# Designing a minibinder for a DUF4829 protein

The target is a DUF4829 domain-containing protein from Bacillales.

Target sequence: MRYIVCVLFSLLLCLYPLRTEAIDERESCESQISSFVTGLRAETAKQAVELWILGVKNRSGAVQYAELSPLLQKQTRKAFADGHWTTGQSSPWVDHFQLKNVSKISKNKYRYTVVYDLITSYENFGSRTKTITVEKNPAVDETNWFITKITTRNAPYEAFTPAETILHE

Starting binder: MTIEEFLRREIAVFERMMAGMRREARERGLDPYEYFYGSDTSEARVYRRLARALAQLKEALPAELRRKAQ

The predicted pose of the binder on its target:
Amino acid sequence: MRYIVCVLFSLLLCLYPLRTEAIDERESCESQISSFVTGLRAETAKQAVELWILGVKNRSGAVQYAELSPLLQKQTRKAFADGHWTTGQSSPWVDHFQLKNVSKISKNKYRYTVVYDLITSYENFGSRTKTITVEKNPAVDETNWFITKITTRNAPYEAFTPAETILHE
Amino acid sequence: MTIEEFLRREIAVFERMMAGMRREARERGLDPYEYFYGSDTSEARVYRRLARALAQLKEALPAELRRKAQ
Repeated sequence: MRYIVCVLFSLLLCLYPLRTEAIDERESCESQISSFVTGLRAETAKQAVELWILGVKNRSGAVQYAELSPLLQKQTRKAFADGHWTTGQSSPWVDHFQLKNVSKISKNKYRYTVVYDLITSYENFGSRTKTITVEKNPAVDETNWFITKITTRNAPYEAFTPAETILHE
Repeated sequence: MTIEEFLRREIAVFERMMAGMRREARERGLDPYEYFYGSDTSEARVYRRLARALAQLKEALPAELRRKAQ
């Protein structure tokens, strides 16, 4: 009985470094993302949309995440991490983004309509739209604008990103 | 995914993004260095922020490799 307890305790001690290293790696990745998130915060509503688009085009979850409001970041962090901070797929991919419309909802809130194509090397599946809401919350951050909502209509073959709300028929 | 794999991937992504921005600037007849570092446009400020983030990633990779070697 004593030897069984000692063996189990020793096994736990041997496993402890492995658990600590795995936790350290996850926390270090999140620390690296947190380290440059502040530097990528948008100074204008349009900049938030443009940076998010750049993140999508380059399959960078980190750049996309940096543009999201703190609430939306909290809601999507697990999904970004589960995808290893990479989004989308090699084919079909999204490209040819254009900011088509902007609506000023209030002093601190804008809504953008973004048009883009879903493409393969063989075929263009046609234009799609995303609607992106960007807000400034002076009570939290007087300077920076954050994406608070992204809405995209469901369509075949498209890979969506964690922050998108997918509208079904 | 290891920390090293993550850092290598993000470095490559940032380099690709910034190279694309430089290419597009050249297509508009701009010198990328003079435009991105000499202008106060939204695009130029974005580029400089990406450059700082890339530098941070490039510092983090050797530090991680040293940590793993211990």

All structures and binding effects here are computed predictions, not experimental measurements.

## 1. R9->Q

Problem: Should we expect R9->Q, in the binder's first helix, to change binding?

Solution: Yes, the prediction is far better. Arginine hydrogen-bonds to target T86. Glutamine keeps that bond and adds one to the backbone of target H84, suggesting that a shorter, neutral side chain suits this loop. The mutation carries forward.

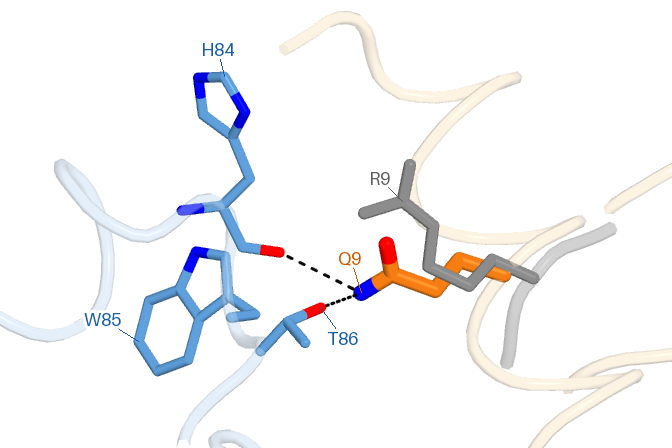
R9->Q beside target H84, W85 and T86, with the old side chain gray, the new one orange and target residues blue. In every panel, a dashed line is a polar contact in that particular model; only those that persist from model to model count as bonds in the text.

## 2. Q70->H

Problem: Is Q70->H, at the binder's C-terminus, likely to strengthen binding?

Solution: No, it is predicted to be about neutral. Neither residue makes lasting contact with the target, and Q70 stays.

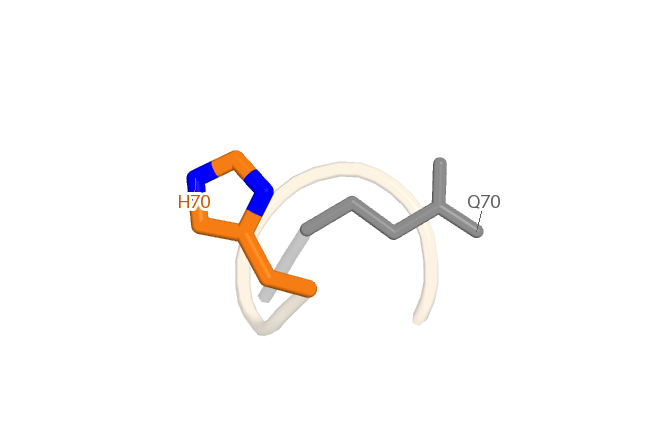
Q70->H, with the old binder overlaid on the new pose and no target residue nearby.

## 3. Q9->Y

Problem: Is Q9->Y expected to enhance or reduce affinity?

Solution: It is expected to reduce it. Tyrosine rests against target T86 and bonds to the backbone of target R59, but gives up glutamine's hydrogen bonds to H84 and T86. That appears to be a poor trade, and Q9 stays.

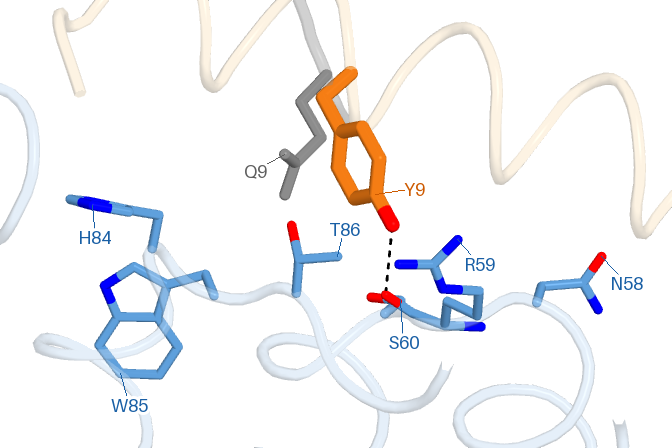
Q9->Y among target N58 to S60 and H84 to T86.

## 4. M17->S

Problem: What is the verdict on M17->S in helix 1: tighter, looser or the same?

Solution: Predicted binding is far looser. Methionine lies against target L54 and N58, while serine only hydrogen-bonds to N58. The lost hydrophobic contact probably outweighs that bond and the gains elsewhere. M17 stays.

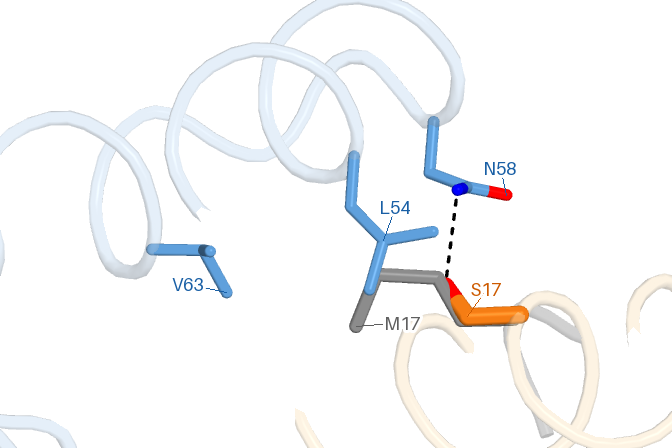
M17->S near target L54, N58 and V63.

## 5. Q9->N

Problem: Should Q9->N leave binding intact, or change it?

Solution: The predicted change is for the worse. Asparagine keeps the amide but is a carbon shorter, and only grazes target H84 and T86. It seems to lack the reach for glutamine's hydrogen bonds. Binder R49 also loses its salt bridge to target E43. Q9 stays.

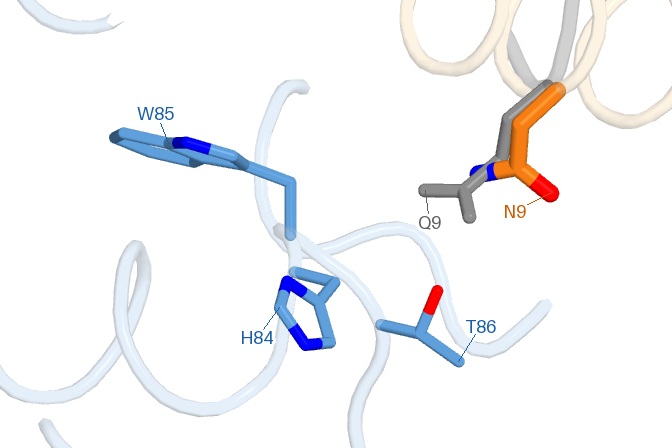
Q9->N beside target H84, W85 and T86.

## 6. R49->K

Problem: Is R49->K, in helix 3, likely to strengthen binding?

Solution: Yes, stronger binding is predicted. Lysine keeps the salt bridge to target E43 and the bonds to the backbone of G39 and R41. It trades a hydrogen bond with target Q47 for contact with L40, so the slimmer cation may fit better. K49 joins the best design so far.

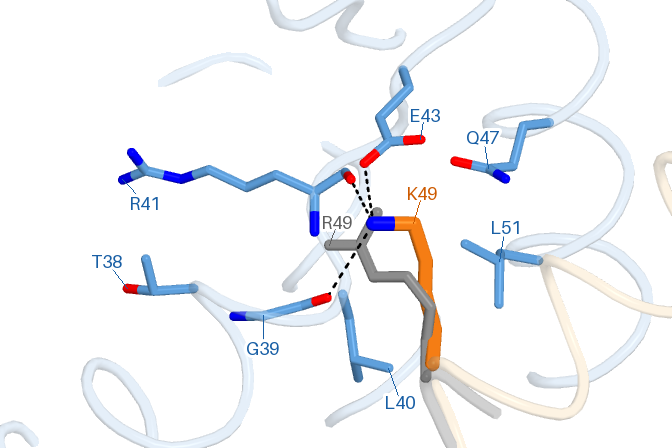
R49->K near target G39, L40, R41, E43 and Q47.

## 7. F14->Y

Problem: Is F14->Y, in helix 1, expected to enhance or reduce affinity?

Solution: It is expected to do neither. Tyrosine retains phenylalanine's contacts with target F36 and V63 but loses L40, and its hydroxyl brings no evident benefit. F14 stays.

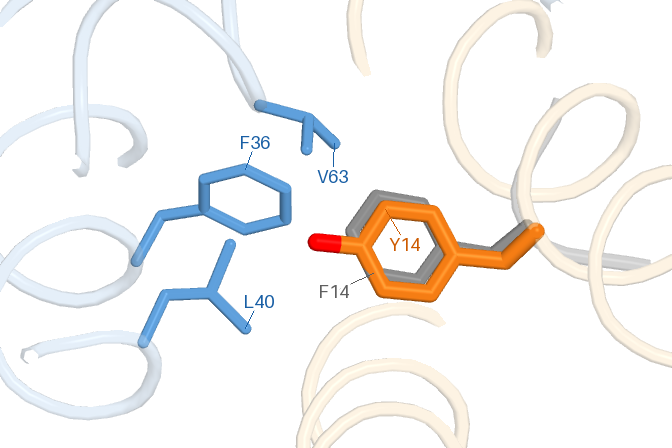
F14->Y with target F36, L40 and V63.

## 8. M21->V

Problem: Does M21->V, in helix 1, give tighter, looser or the same binding?

Solution: About the same, as modelled. Both side chains only brush target L54, so there may be little to lose. M21 stays.

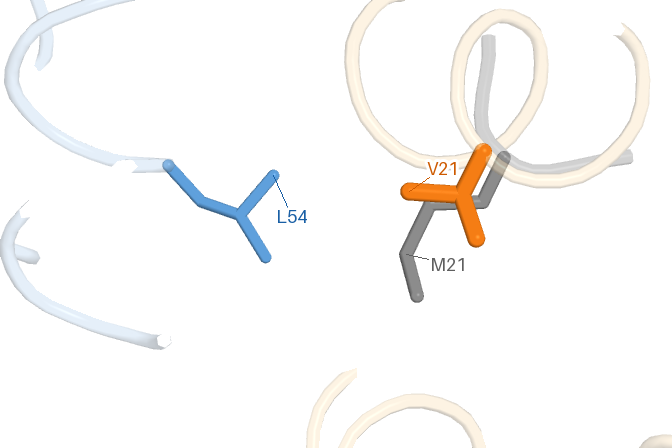
M21->V near target L54.

## 9. I3->A

Problem: Should we expect I3->A, at the start of helix 1, to change binding?

Solution: Yes, the prediction improves. Isoleucine sits against target S28. Alanine touches both S28 and C29, and its backbone hydrogen-bonds to target E25. Less bulk may let the helix settle closer, though contacts also shift elsewhere. A3 carries forward.

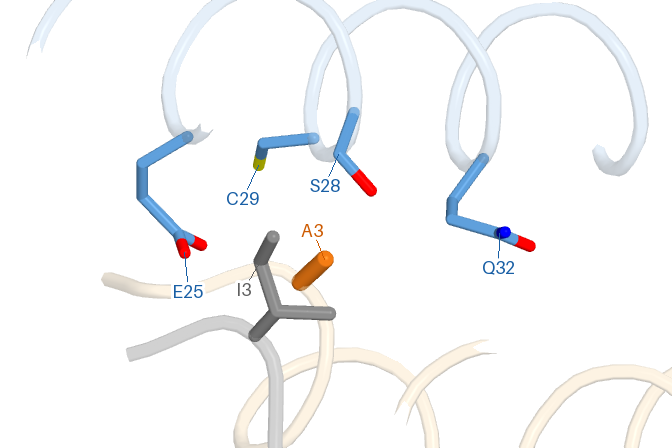
I3->A beside target E25, S28, C29 and Q32.

## 10. L7->K

Problem: Is L7->K, in helix 1, likely to strengthen binding?

Solution: No, weaker binding is predicted. Lysine keeps leucine's contact with target Q32 and adds a hydrogen bond to it. However, binder A3 loses its bond to target E25, and placing a charge at the interface may cost more than it earns. L7 stays.

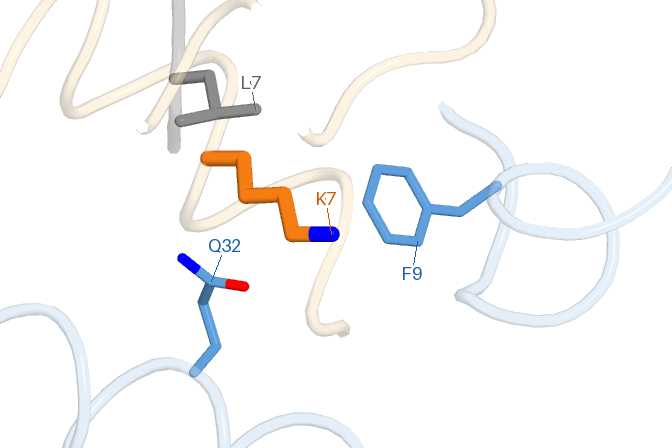
L7->K with target F9 and Q32.

## 11. L7->N

Problem: Is L7->N expected to enhance or reduce affinity?

Solution: A reduction is expected. Asparagine also adds a bond to target Q32, while binder T2 and A3 lose contacts with target E25. Since asparagine is neutral, charge alone seems not to be the trouble here. L7 stays.

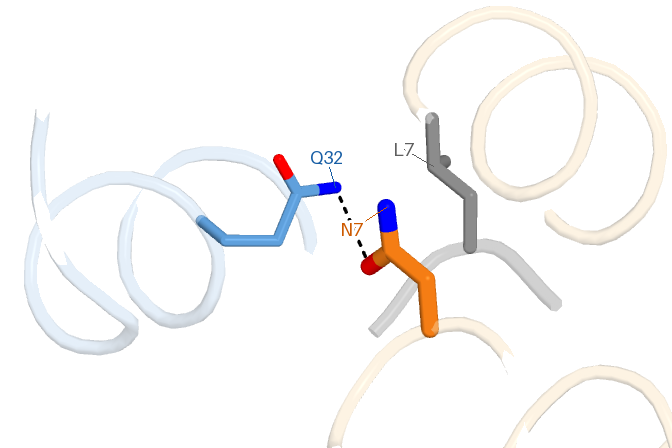
L7->N beside target Q32.

## 12. L50->F

Problem: What is the verdict on L50->F in helix 3: tighter, looser or the same?

Solution: Looser, by prediction. Leucine touches target L51, and phenylalanine also reaches L40 and L54. Yet other contacts disappear, including binder E24's salt bridge to target K57, so the ring may wedge the surfaces apart. L50 stays.

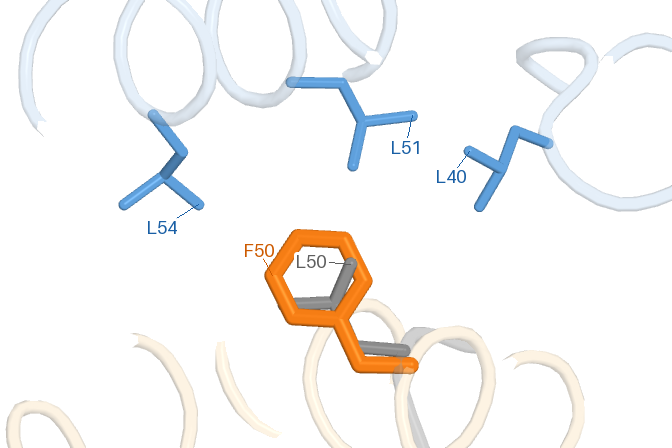
L50->F among target L40, L51 and L54.

## 13. M21->L

Problem: Should M21->L leave binding intact, or change it?

Solution: Predicted binding stays intact. In the best design so far, methionine rests on target L54, and the similarly hydrophobic leucine does likewise. M21 is retained.

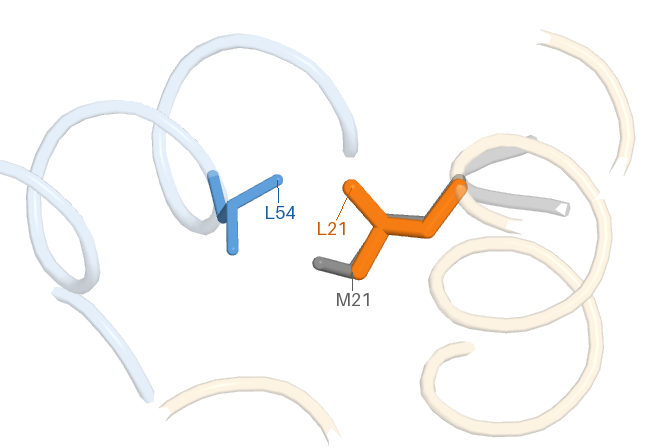
M21->L beside target L54.

## 14. K49->S

Problem: Is K49->S likely to strengthen binding?

Solution: No, it is predicted to weaken it. Serine hydrogen-bonds to target Q47 but forfeits the E43 salt bridge, the R41 backbone bond and the L40 contact. This site appears to want length and positive charge. K49 stays.

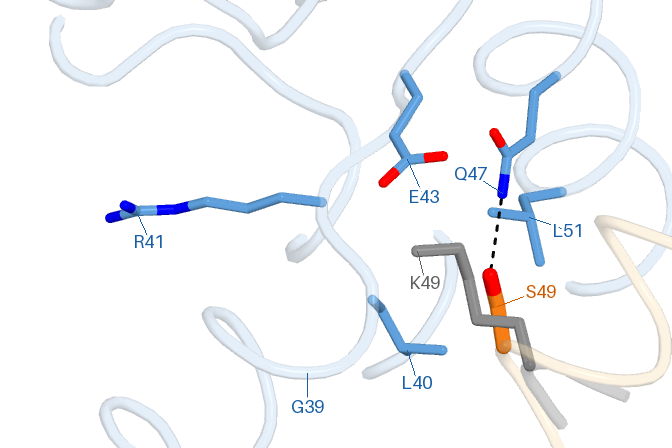
K49->S near target L40, R41, E43 and Q47.

## 15. L7->H

Problem: Is L7->H expected to enhance or reduce affinity?

Solution: It is expected to reduce it. Like lysine and asparagine, histidine gains a hydrogen bond to target Q32 while binder A3 loses its bond to target E25. Polar residues here may unsettle the start of the helix. L7 stays.

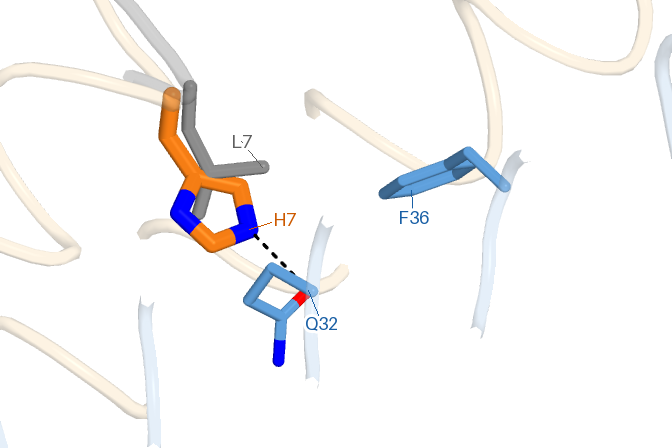
L7->H with target Q32 and F36.

## 16. F6->W

Problem: Does F6->W, in helix 1, give tighter, looser or the same binding?

Solution: Computed binding is about the same. Either ring nestles among target Q32, I33, F36, A62 and W85, so this pocket seems to tolerate extra bulk without rewarding it. F6 stays.

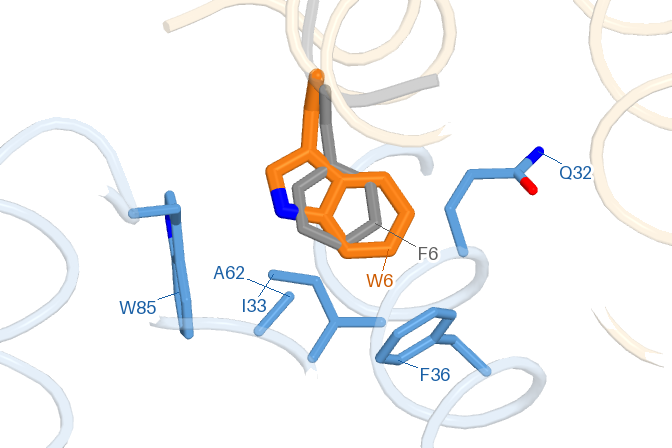
F6->W among target Q32, I33, F36, A62 and W85.

## 17. E10->L

Problem: Should we expect E10->L, in helix 1, to change binding?

Solution: No, little change is predicted. Leucine loses glutamate's hydrogen bond to target S60 but still touches F36 and A62. Easier burial of a nonpolar side chain may offset the loss. E10 stays.

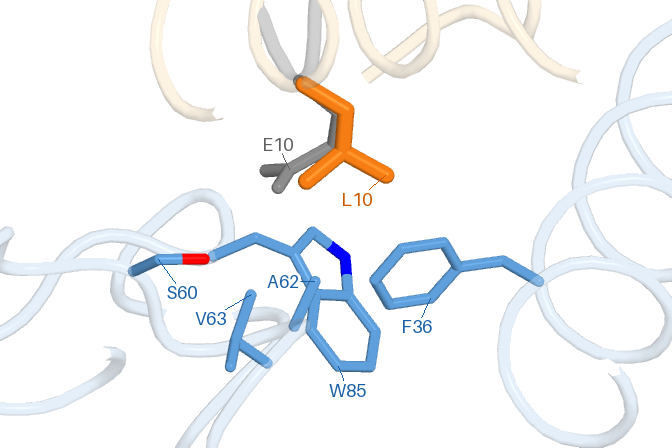
E10->L near target F36, S60 and A62.

## 18. D31->E

Problem: Is D31->E, in a binder loop, likely to strengthen binding?

Solution: No, the prediction is roughly neutral. Neither acidic side chain engages the target consistently, and D31 stays.

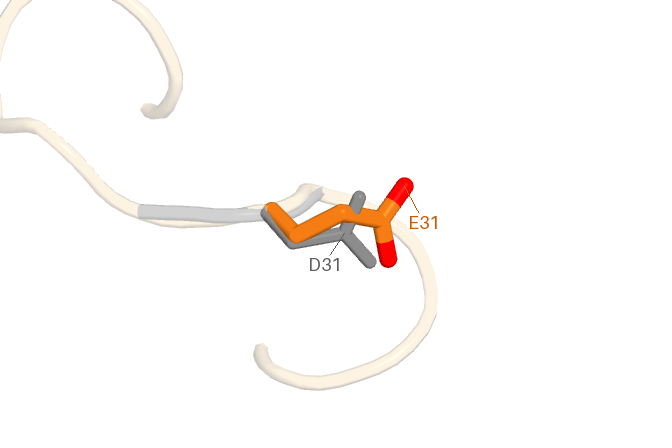
D31->E, with no target residue close enough to show.

## 19. F14->L

Problem: Is F14->L expected to enhance or reduce affinity?

Solution: Neither is expected. Leucine holds on to target F36 but loses L40 and V63. Binder A53 and M17, respectively, pick up those residues, which may compensate. F14 stays.

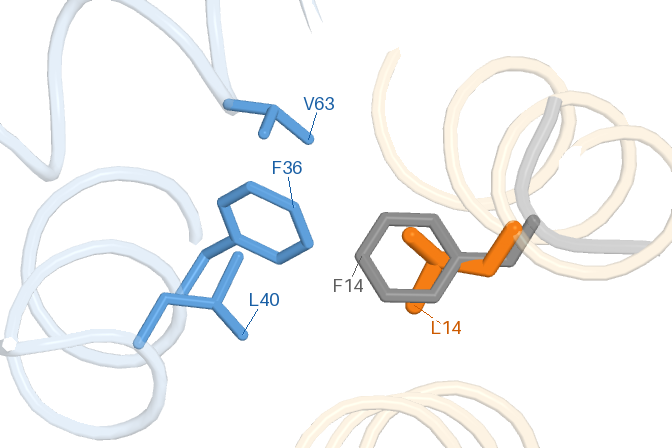
F14->L with target F36, L40 and V63.

## What this target wants from a binder

The best design overall combines I3->A, R9->Q and R49->K. It ranks far above the start, and its interface is predicted with confidence.

Final sequence: MTAEEFLRQEIAVFERMMAGMRREARERGLDPYEYFYGSDTSEARVYRKLARALAQLKEALPAELRRKAQ

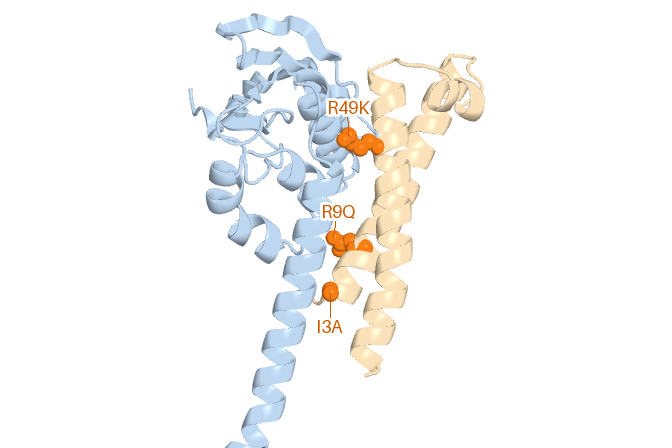
The final complex, with the target pale blue, the binder pale orange and the mutated side chains as orange spheres.

The predictions favor a hydrophobic center. An aromatic ring at binder position 6 sits among target I33, F36 and W85, position 14 covers target F36 with a ring or leucine, and binder M17 lies on target L54. Position 21 accepts methionine, valine or leucine, and position 10 glutamate or leucine.

Around that center, they favor a small alanine at binder position 3, leucine at 7, glutamine at 9 to reach the backbone of target H84, and lysine at 49 to pair with target E43.

They disfavor serine at 49 and especially at 17, asparagine or tyrosine at 9, polar replacements at 7, and phenylalanine in place of leucine at 50. Each of these makes a new contact but loses existing ones, so judge a mutation by its effect on the whole interface.